Antibody Fv edits against a putative transcriptional regulator from Waddlia chondrophila

Target sequence: MTLKKKKDPILVDFAAKVRNMRHSIPLTQEQLAERAGFHVNYIGGIERAERNPSLTSLCSLSKALGCPLKELLPKI

Starting Fv, with heavy and light chains each numbered sequentially: VH: EVQLLESGGGLVQPGGSLRLSCAASGFTFSKHRMSWVRQAPGKGLEWVSAIWPSSGSTYYADSVKGRFTISRDNSKNTLYLQMNSLRAEDTAVYYCAKSAEYGQRFDFWGQGTLVTVSS VL: DIQMTQSPSSLSASVGDRVTITCRASQSILKMLNWYQQKPGKAPKLLIYAASRLQSGVPSRFSGSGSGTDFTLTISSLQPEDFATYYCQQFYSFPWTFGQGTKVEIK

Predicted complex (target, then binder):
């Protein structure tokens, strides 16, 4: 019996914002990864809401997307 | 239909102040980055300032930092530019410009308002 | 700051001519460049975004190309309504900067 993990709504919202910003530029996942200093698999995992990026990773993503970090985060 | 209408321009002496407004309609104002872009008479375009929709984060060109303040009122669908310590080189047509949602492009511009800084 | 240099500053061409305008960035900006058209007394209008993507409602005779530092805007067959000044603009990093403009005049 296999149960599918429920994805965190915060990560789902973040993933959508990252993907939308990346497409609007546009950048491929590979180009965003290179600009942010990550492996492309990490970007893929973020956009699938499978990874919870550290604070430093969030800052690197913000800079690479040209978007203030607060714009990518949900209101708390 | 998207509409952007700038107002508040006029003649002002050096060291004076003006406040520009940009009334927006035809889109969800609160979801879009807004910018001011200016054009001195007979010259090219110069980006002045931008304000982000959610965070309210602001960015300024070096030429206006500390003198100009961009702000927005999402309840009134209005963008503002407070201009203090005006100089002759601030003389320009000031355009209100909208970015696409998540976009990095100015997809719609107002008609502009003229600011003249002269003794 | 990223400087954007356009060439030429102005040109004269006949209706039907192929016109090419260039824009050079002082550092690589990937494809993070937009083109705008401005007619006298009017606000700028977005033509091309992300170097090569045609904005909705813009005639297909306009095209953009390039990546890195060198970009071109091409008008394949110049029309009388294309008499305007054209600006490139980078959105790679703040402050966003424009080229100085290229004025296209009809002979």
């Amino acid at each position: 019996m296999t149960l599918k993990k429920k994805k965190d709504p915060i990560l789902v919202d973040f993933a959508a914002k990252v993907r939308n910003m990346r497409h609007s530029i546009p950048l491929t996942q590979e180009q965003l990864a290179e600009r942010a200093g990550f492996h492309v698999n990490y970007i893929g995992g973020i956009e699938r809401a499978e990874r919870n990026p550290s604070l430093t990773s969030l800052c690197s993503l913000s800079k690479a997307l040209g978007c203030p970090l607060k714009e990518l985060l949900p209101k708390i | 239909e998207v509409q952007l209408l700038e107002s508040g321009g006029g003649l002002v002496q050096p060291g004076g102040s003006l406040r520009l407004s940009c009334a927006a309609s035809g889109f969800t104002f609160s979801k879009h980055r807004m910018s001011w872009v200016r054009q001195a008479p007979g010259k090219g375009l110069e980006w002045v300032s931008a304000i982000w929709p959610s965070s309210g984060s602001t960015y300024y060109a070096d030429s206006v930092k500390g003198r100009f303040t961009i702000s927005r009122d999402n309840s009134k669908n209005t963008l503002y530019l407070q201009m203090n310590s005006l100089r002759a080189e601030d003389t320009a047509v000031y355009y209100c410009a909208k970015s696409a949602e998540y976009g990095q492009r100015f997809d719609f511009w107002g008609q502009g308002t003229l600011v003249t800084v002269s003794s | 700051d990223i400087q954007m240099t356009q060439s030429p500053s102005s040109l004269s061409a006949s209706v039907g001519d192929r016109v090419t305008i260039t824009c050079r960035a002082s550092q690589s900006i990937l494809k993070m460049l937009n083109w705008y058209q401005q007619k006298p007394g009017k606000a700028p209008k977005l033509l091309i975004y992300a170097a090569s993507r045609l904005q909705s409602g813009v005639p297909s005779r306009f095209s953009g190309s390039g990546s890195g530092t060198d970009f071109t805007l091409t008008i394949s067959s110049l029309q009388p309504e294309d008499f305007a000044t054209y600006y490139c603009q980078q959105f790679y990093s703040f402050p966003w900067t424009f080229g100085q403009g290229t004025k296209v005049e009809i002979k």

Every structure and every effect on binding described here comes from computation, not from experiment.

1. Heavy S54G + light R53N + light Y92E ranked far worse than the starting design. Originally, the backbone of heavy Ser54 hydrogen-bonded to target Glu71, light Arg53 rested against target Pro26, and light Tyr92 lay along target Arg35, hydrogen-bonding to it through both backbone and side chain. The mutant could not be placed reliably on the target, so its new contacts were unknown and no single edit could be blamed.

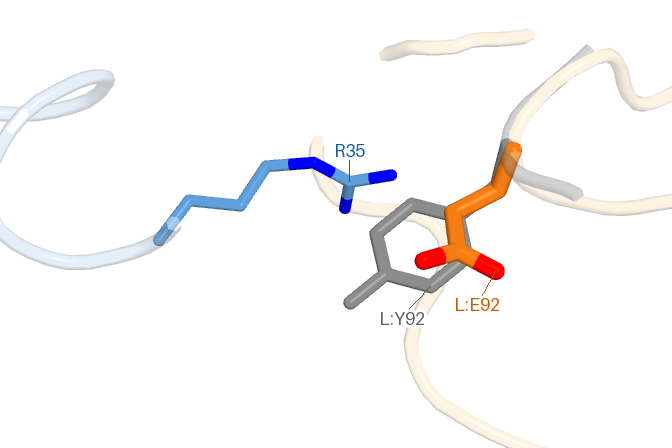
Light Y92E near target Arg35, with the mutant laid onto the earlier design's pose, the old side chain in gray, the new one in orange and target residues in blue. Each close-up shows one of several predicted models, with close polar atoms joined by dashes; the description keeps to bonds found in a majority of the models.

2. Heavy Q104N was predicted to destabilize the complex. Heavy Gln104, in CDR-H3, had formed a hydrogen bond to the backbone of target Leu65. Asparagine offers the same amide on a side chain one carbon shorter, so it may have fallen short of that partner, although the mutant's pose was too uncertain to confirm this.

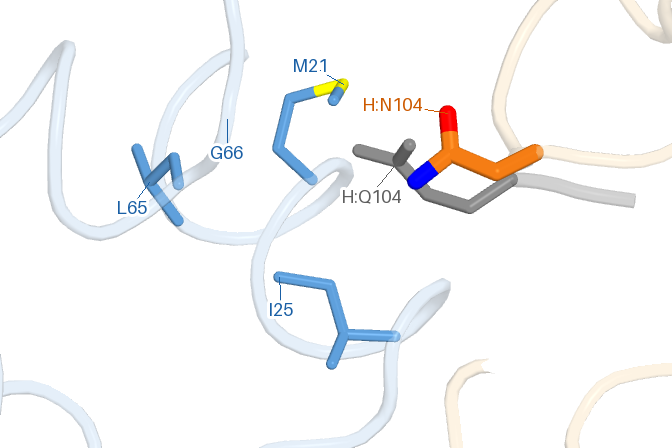
Heavy Q104N with target Met21, Ile25, Leu65 and Gly66.

3. With heavy Y102K + light Y92L, the design came out far behind in the prediction. Heavy Tyr102 had covered target Lys17, Asn20 and Met21 while its backbone bonded to target Ser24, and light Tyr92 had held target Arg35. No dependable pose emerged. Lysine would bring a positive charge near target Lys17, and leucine has no polar group to offer an arginine, so either edit could have contributed.

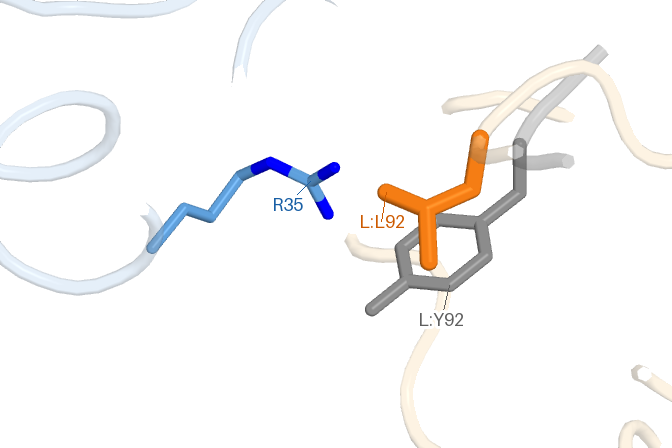
Light Y92L beside target Arg35.

4. Heavy S57D + heavy Y102P + light R53I was expected to hurt. Heavy Ser57 had touched target Pro68, heavy Tyr102 the helix around target Asn20, and light Arg53 target Pro26. The model did not settle on a binding mode. Proline removes both the aromatic ring and the backbone NH, which makes it a plausible culprit, but it was not tested alone.

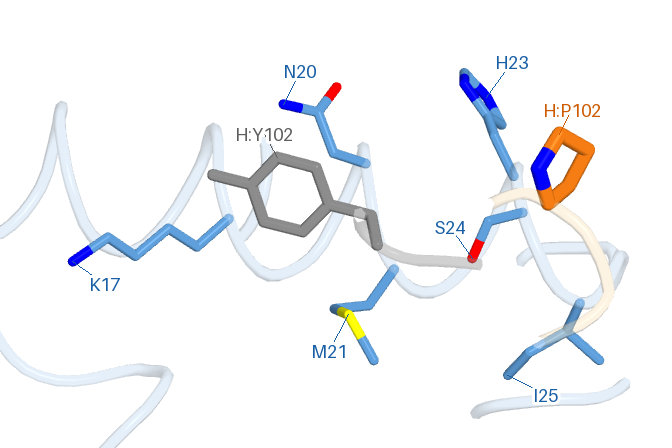
Heavy Y102P, laid onto the earlier design's pose, with target Lys17, Asn20, Met21, His23, Ser24 and Ile25.

5. The mutant carrying heavy P53T + heavy Y102W ranked far worse. Heavy Pro53 had sat against target Glu71, and heavy Tyr102 against target Asn20 and Met21. Tryptophan kept position 102 aromatic but enlarged it, while threonine may have loosened CDR-H2. With no trustworthy pose, these possibilities could not be separated.

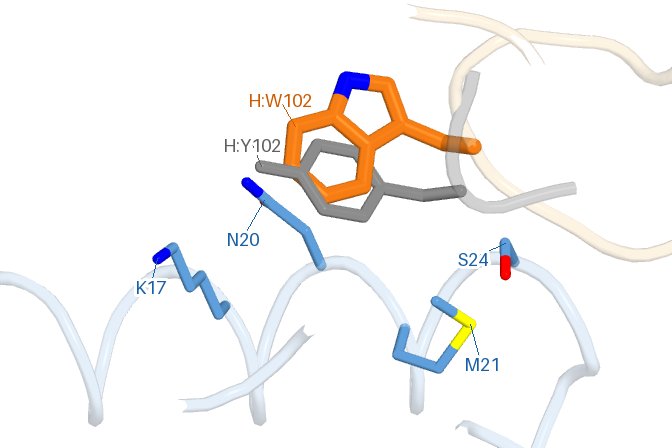
Heavy Y102W with target Lys17, Asn20, Met21 and Ser24.

6. Heavy S55D + light Y92F was predicted to destabilize the complex severely. Heavy Ser55 had contacted target Lys70 and bonded to target Glu71 through both its backbone and its hydroxyl. An aspartate there might repel that glutamate, while phenylalanine at light 92 lacks the hydroxyl that had bonded to target Arg35. Both explanations are inferences, since the mutant's placement was unresolved.

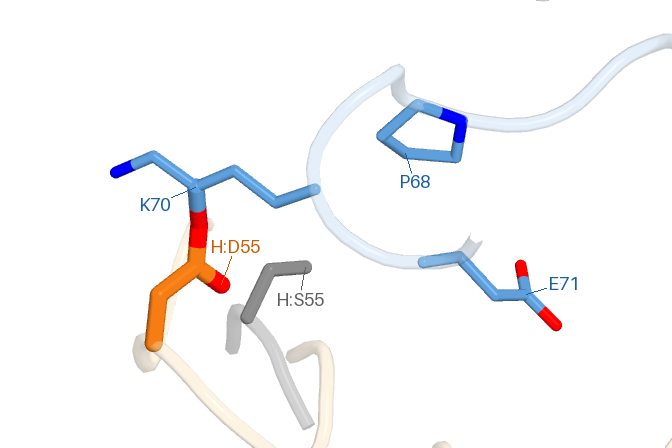
Heavy S55D with target Pro68, Lys70 and Glu71.

7. Heavy S55V + light L30N + light R53F also came out far behind. Valine removed the heavy Ser55 hydroxyl that had bonded to target Glu71. Light Leu30 had only grazed target Leu27 and Arg35, and light Arg53 had leaned on target Pro26. No reliable complex was obtained, and the old contacts alone did not reveal which edit mattered.

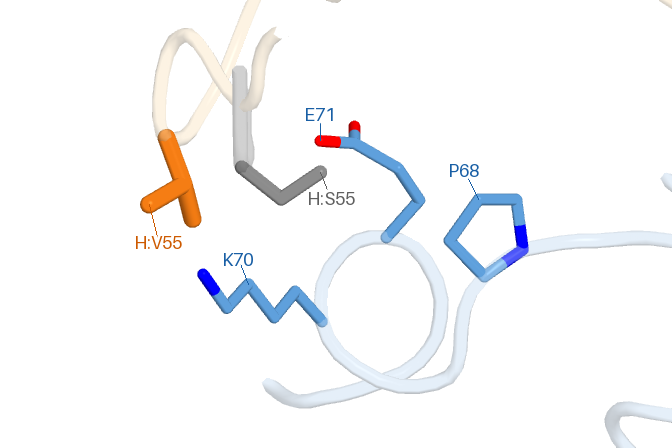
Heavy S55V with target Pro68, Lys70 and Glu71.

8. On its own, heavy S54G ranked worse, and the starting design remained the running best. Heavy Ser54 had bonded to target Glu71 through its backbone, which glycine retains, so the contacts did not explain the loss. Extra loop flexibility is one possibility, but the pose was too doubtful to say.

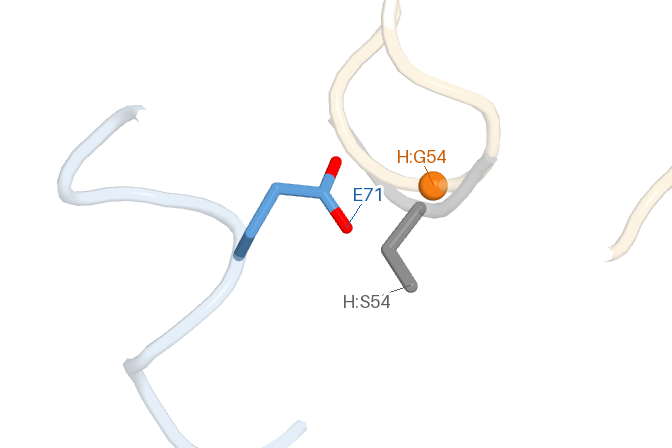
Heavy S54G beside target Glu71.

9. Heavy S54G + heavy Q104H + light R53N was predicted to stabilize the complex greatly and became the running best. Heavy His104 kept the hydrogen bond to the target Leu65 backbone and added contact with target Ile25. Heavy Gly54 still bonded to target Glu71, while light Asn53 only brushed target Pro26. The bonding around target Ser24 was rearranged: heavy Tyr102 lost its backbone bond, the backbones of heavy Glu101 and Gly103 took over, and heavy Arg105 reached the serine's backbone. Light Met32 and Phe91 lost contact with target Ile25. Histidine is the likeliest contributor, since its ring can both hydrogen-bond and cover a hydrophobic side chain, and the other two edits had appeared in losing mutants. It was never isolated, however, so the gain belongs to the combination.

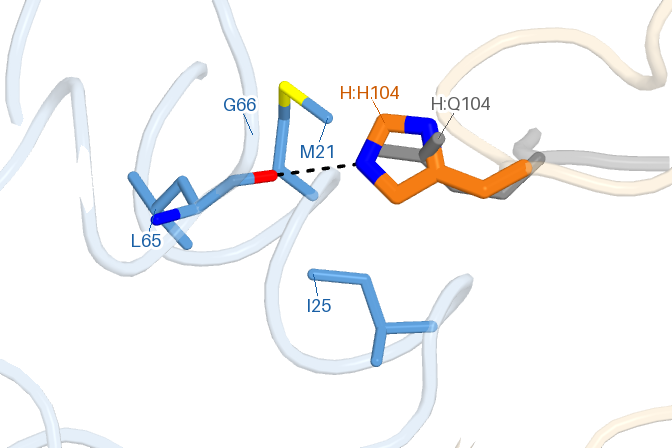
Heavy Q104H with target Met21, Ile25, Leu65 and Gly66.

10. Heavy H104A + light A51T + light P95T ranked far worse than the new running best and was dropped. Alanine can neither bond to the target Leu65 backbone through its side chain nor cover target Ile25 as heavy His104 had, and no convincing pose was found. Light Ala51 and Pro95 had made no consistent contact with the target, which points toward the histidine, though changing them could have distorted their loops.

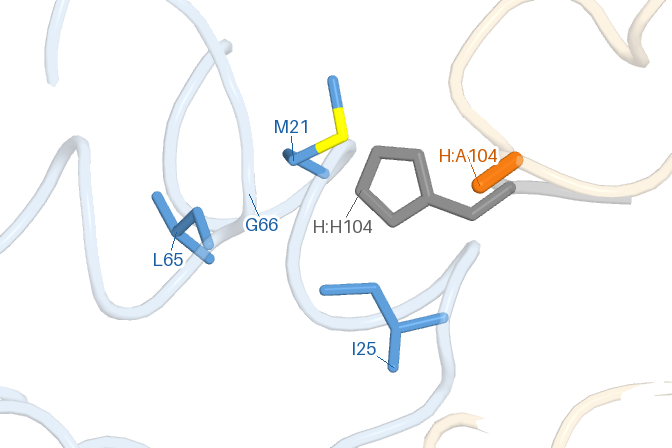
Heavy H104A with target Met21, Ile25, Leu65 and Gly66.

11. Heavy Y59R + heavy R105K + light Y92G was expected to hurt badly. Heavy Arg59 still touched target Pro68, as the tyrosine had, but heavy Lys105 lost the arginine's bond to the target Ser24 backbone. Light Gly92 kept only the backbone bond to target Arg35. Elsewhere, heavy Pro53 slipped off target Glu71, and the backbone bonds from heavy Gly54 and Ser55 to that residue disappeared. Light Met32 and Phe91 returned to target Ile25, apparently too little to offset losses spread across the interface.

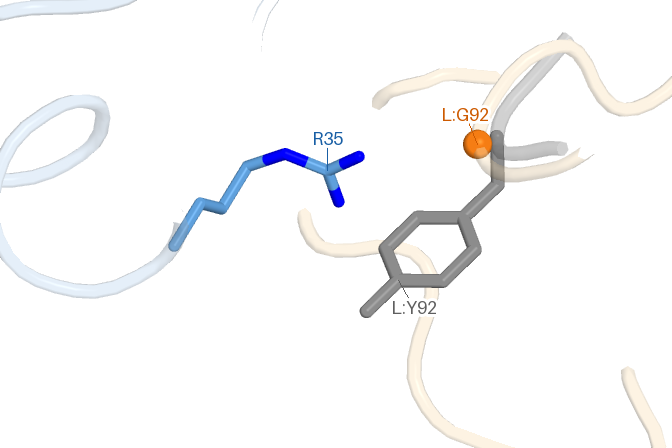
Light Y92G beside target Arg35.

12. For heavy G103N + heavy R105P, the prediction fell far behind the running best. Both original residues had bonded to target Ser24, heavy Gly103 through its backbone and heavy Arg105 through its side chain. Proline cannot replace that side-chain bond, and either edit could have bent CDR-H3 out of shape. The mutant had no well-defined position on the target to check this against.

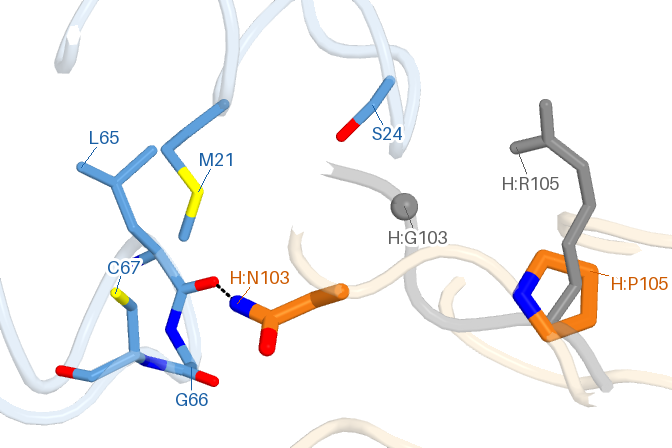
Heavy G103N + heavy R105P with target Met21, Ser24, Leu65, Gly66 and Cys67.

13. Heavy G56L + light Y92E ranked better, and both edits were carried forward. Light Glu92 replaced the tyrosine's hydrogen bonds and surface contact with a salt bridge to target Arg35. Heavy Leu56, like the glycine before it, only skimmed target Glu71. Heavy Ser55 settled against that glutamate and light Met32 regained target Ile25, while light Ala50 lost touch with target Pro26. The charge pairing is an appealing explanation, but the leucine may have helped by shaping its loop. Light Y92E had also been part of the first mutant, so any benefit may depend on the surrounding residues.

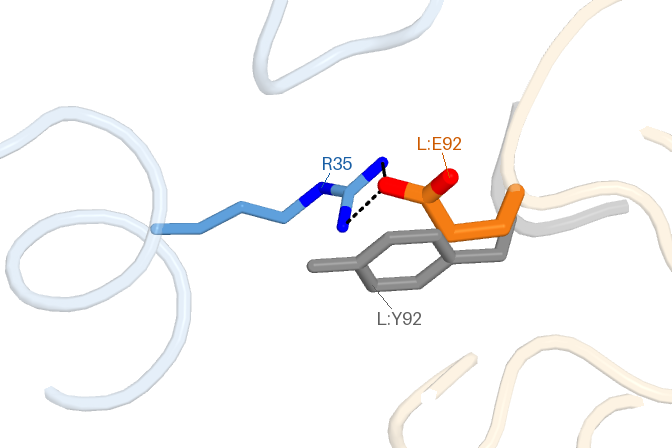
Light Y92E beside target Arg35.

14. Light L30W was predicted to stabilize the complex by a large margin and joined the running best. Light Leu30 had by then been resting on target Arg35, whereas the tryptophan spread across target Gln31, Glu34 and Arg35. Neighboring light Lys31 also gained hydrogen bonds to target Gln31 and the target Pro26 backbone. As the only edit, the tryptophan earned the credit. Its broad ring probably suits this helix face because long polar side chains offer aliphatic stems to lie against.

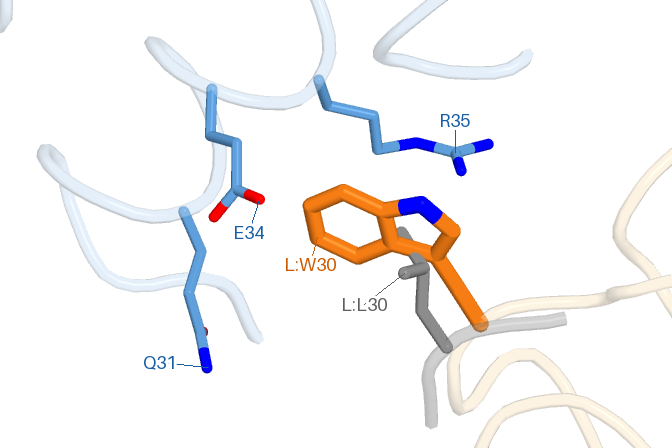
Light L30W with target Gln31, Glu34 and Arg35.

15. Heavy S55F ranked about the same and was not kept. Phenylalanine gave up the serine's hydroxyl bond to target Glu71, but preserved the backbone bond and the contact with target Lys70 and Glu71, and it also reached target Lys75. New backbone bonds ran from heavy Gly54 to target Lys75 and from heavy Leu56 and Ser57 to target Glu71. Meanwhile, heavy Pro53 left target Glu71 and light Lys31 lost its bond to target Gln31. Gains and losses seemed to cancel, suggesting that the hydroxyl was replaceable in this background.

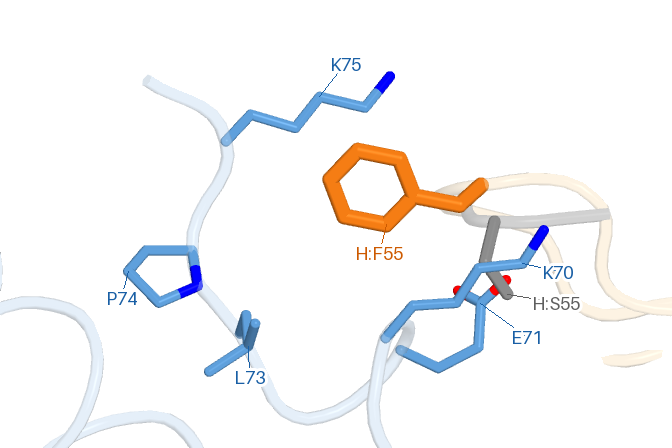
Heavy S55F with target Lys70, Glu71, Leu73, Pro74 and Lys75.

The overall best was mutant 14, which carried heavy S54G + G56L + Q104H and light L30W + R53N + Y92E. It ranked far better than the starting design, and its interface was predicted with confidence.

Final sequence: VH: EVQLLESGGGLVQPGGSLRLSCAASGFTFSKHRMSWVRQAPGKGLEWVSAIWPGSLSTYYADSVKGRFTISRDNSKNTLYLQMNSLRAEDTAVYYCAKSAEYGHRFDFWGQGTLVTVSS VL: DIQMTQSPSSLSASVGDRVTITCRASQSIWKMLNWYQQKPGKAPKLLIYAASNLQSGVPSRFSGSGSGTDFTLTISSLQPEDFATYYCQQFESFPWTFGQGTKVEIK

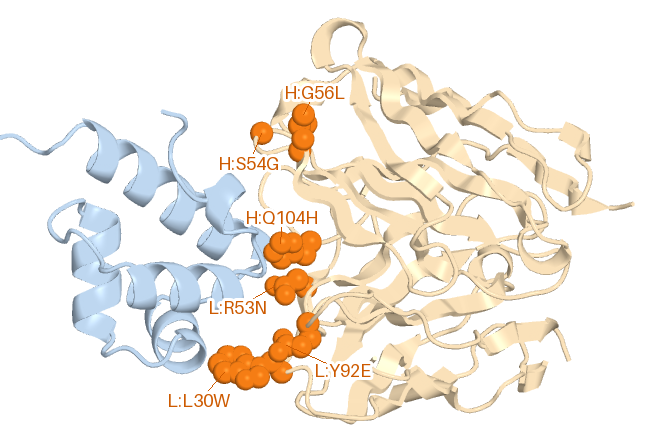
The whole final complex, with the target in pale blue, the binder in pale orange and the side chains that differ from the start as orange spheres.

The predictions favor a binder that holds three areas of this target. At the helix bearing target Gln31, Glu34 and Arg35, they favor a large aromatic at light 30, the clearest single-edit gain. An acidic residue at light 92 fits alongside it, opposite the arginine, while light Lys31, Met32, Tyr49 and Asn53 cover the adjoining loop around target Pro26.

Around target Ser24, Ile25 and Leu65, they favor a side chain at heavy 104 that can reach the target backbone and also cover the isoleucine, as histidine did. Heavy Glu101, Gly103 and Arg105 supply the bonds to the serine, and heavy Tyr102 lies over target Asn20 and Met21.

At target Pro68 and Glu71, they favor the aromatic rings of heavy Trp52 and Tyr59 against the proline, with the backbone of heavy 54 and 55 bonding to the glutamate. Serine and phenylalanine served about equally at heavy 55.

The predictions argue against shortening heavy 104. They also suggest avoiding replacements of heavy Tyr102, Gly103 or Arg105, an acid at heavy 55, and leucine, phenylalanine or glycine at light 92, although those edits were only tried in combination with others.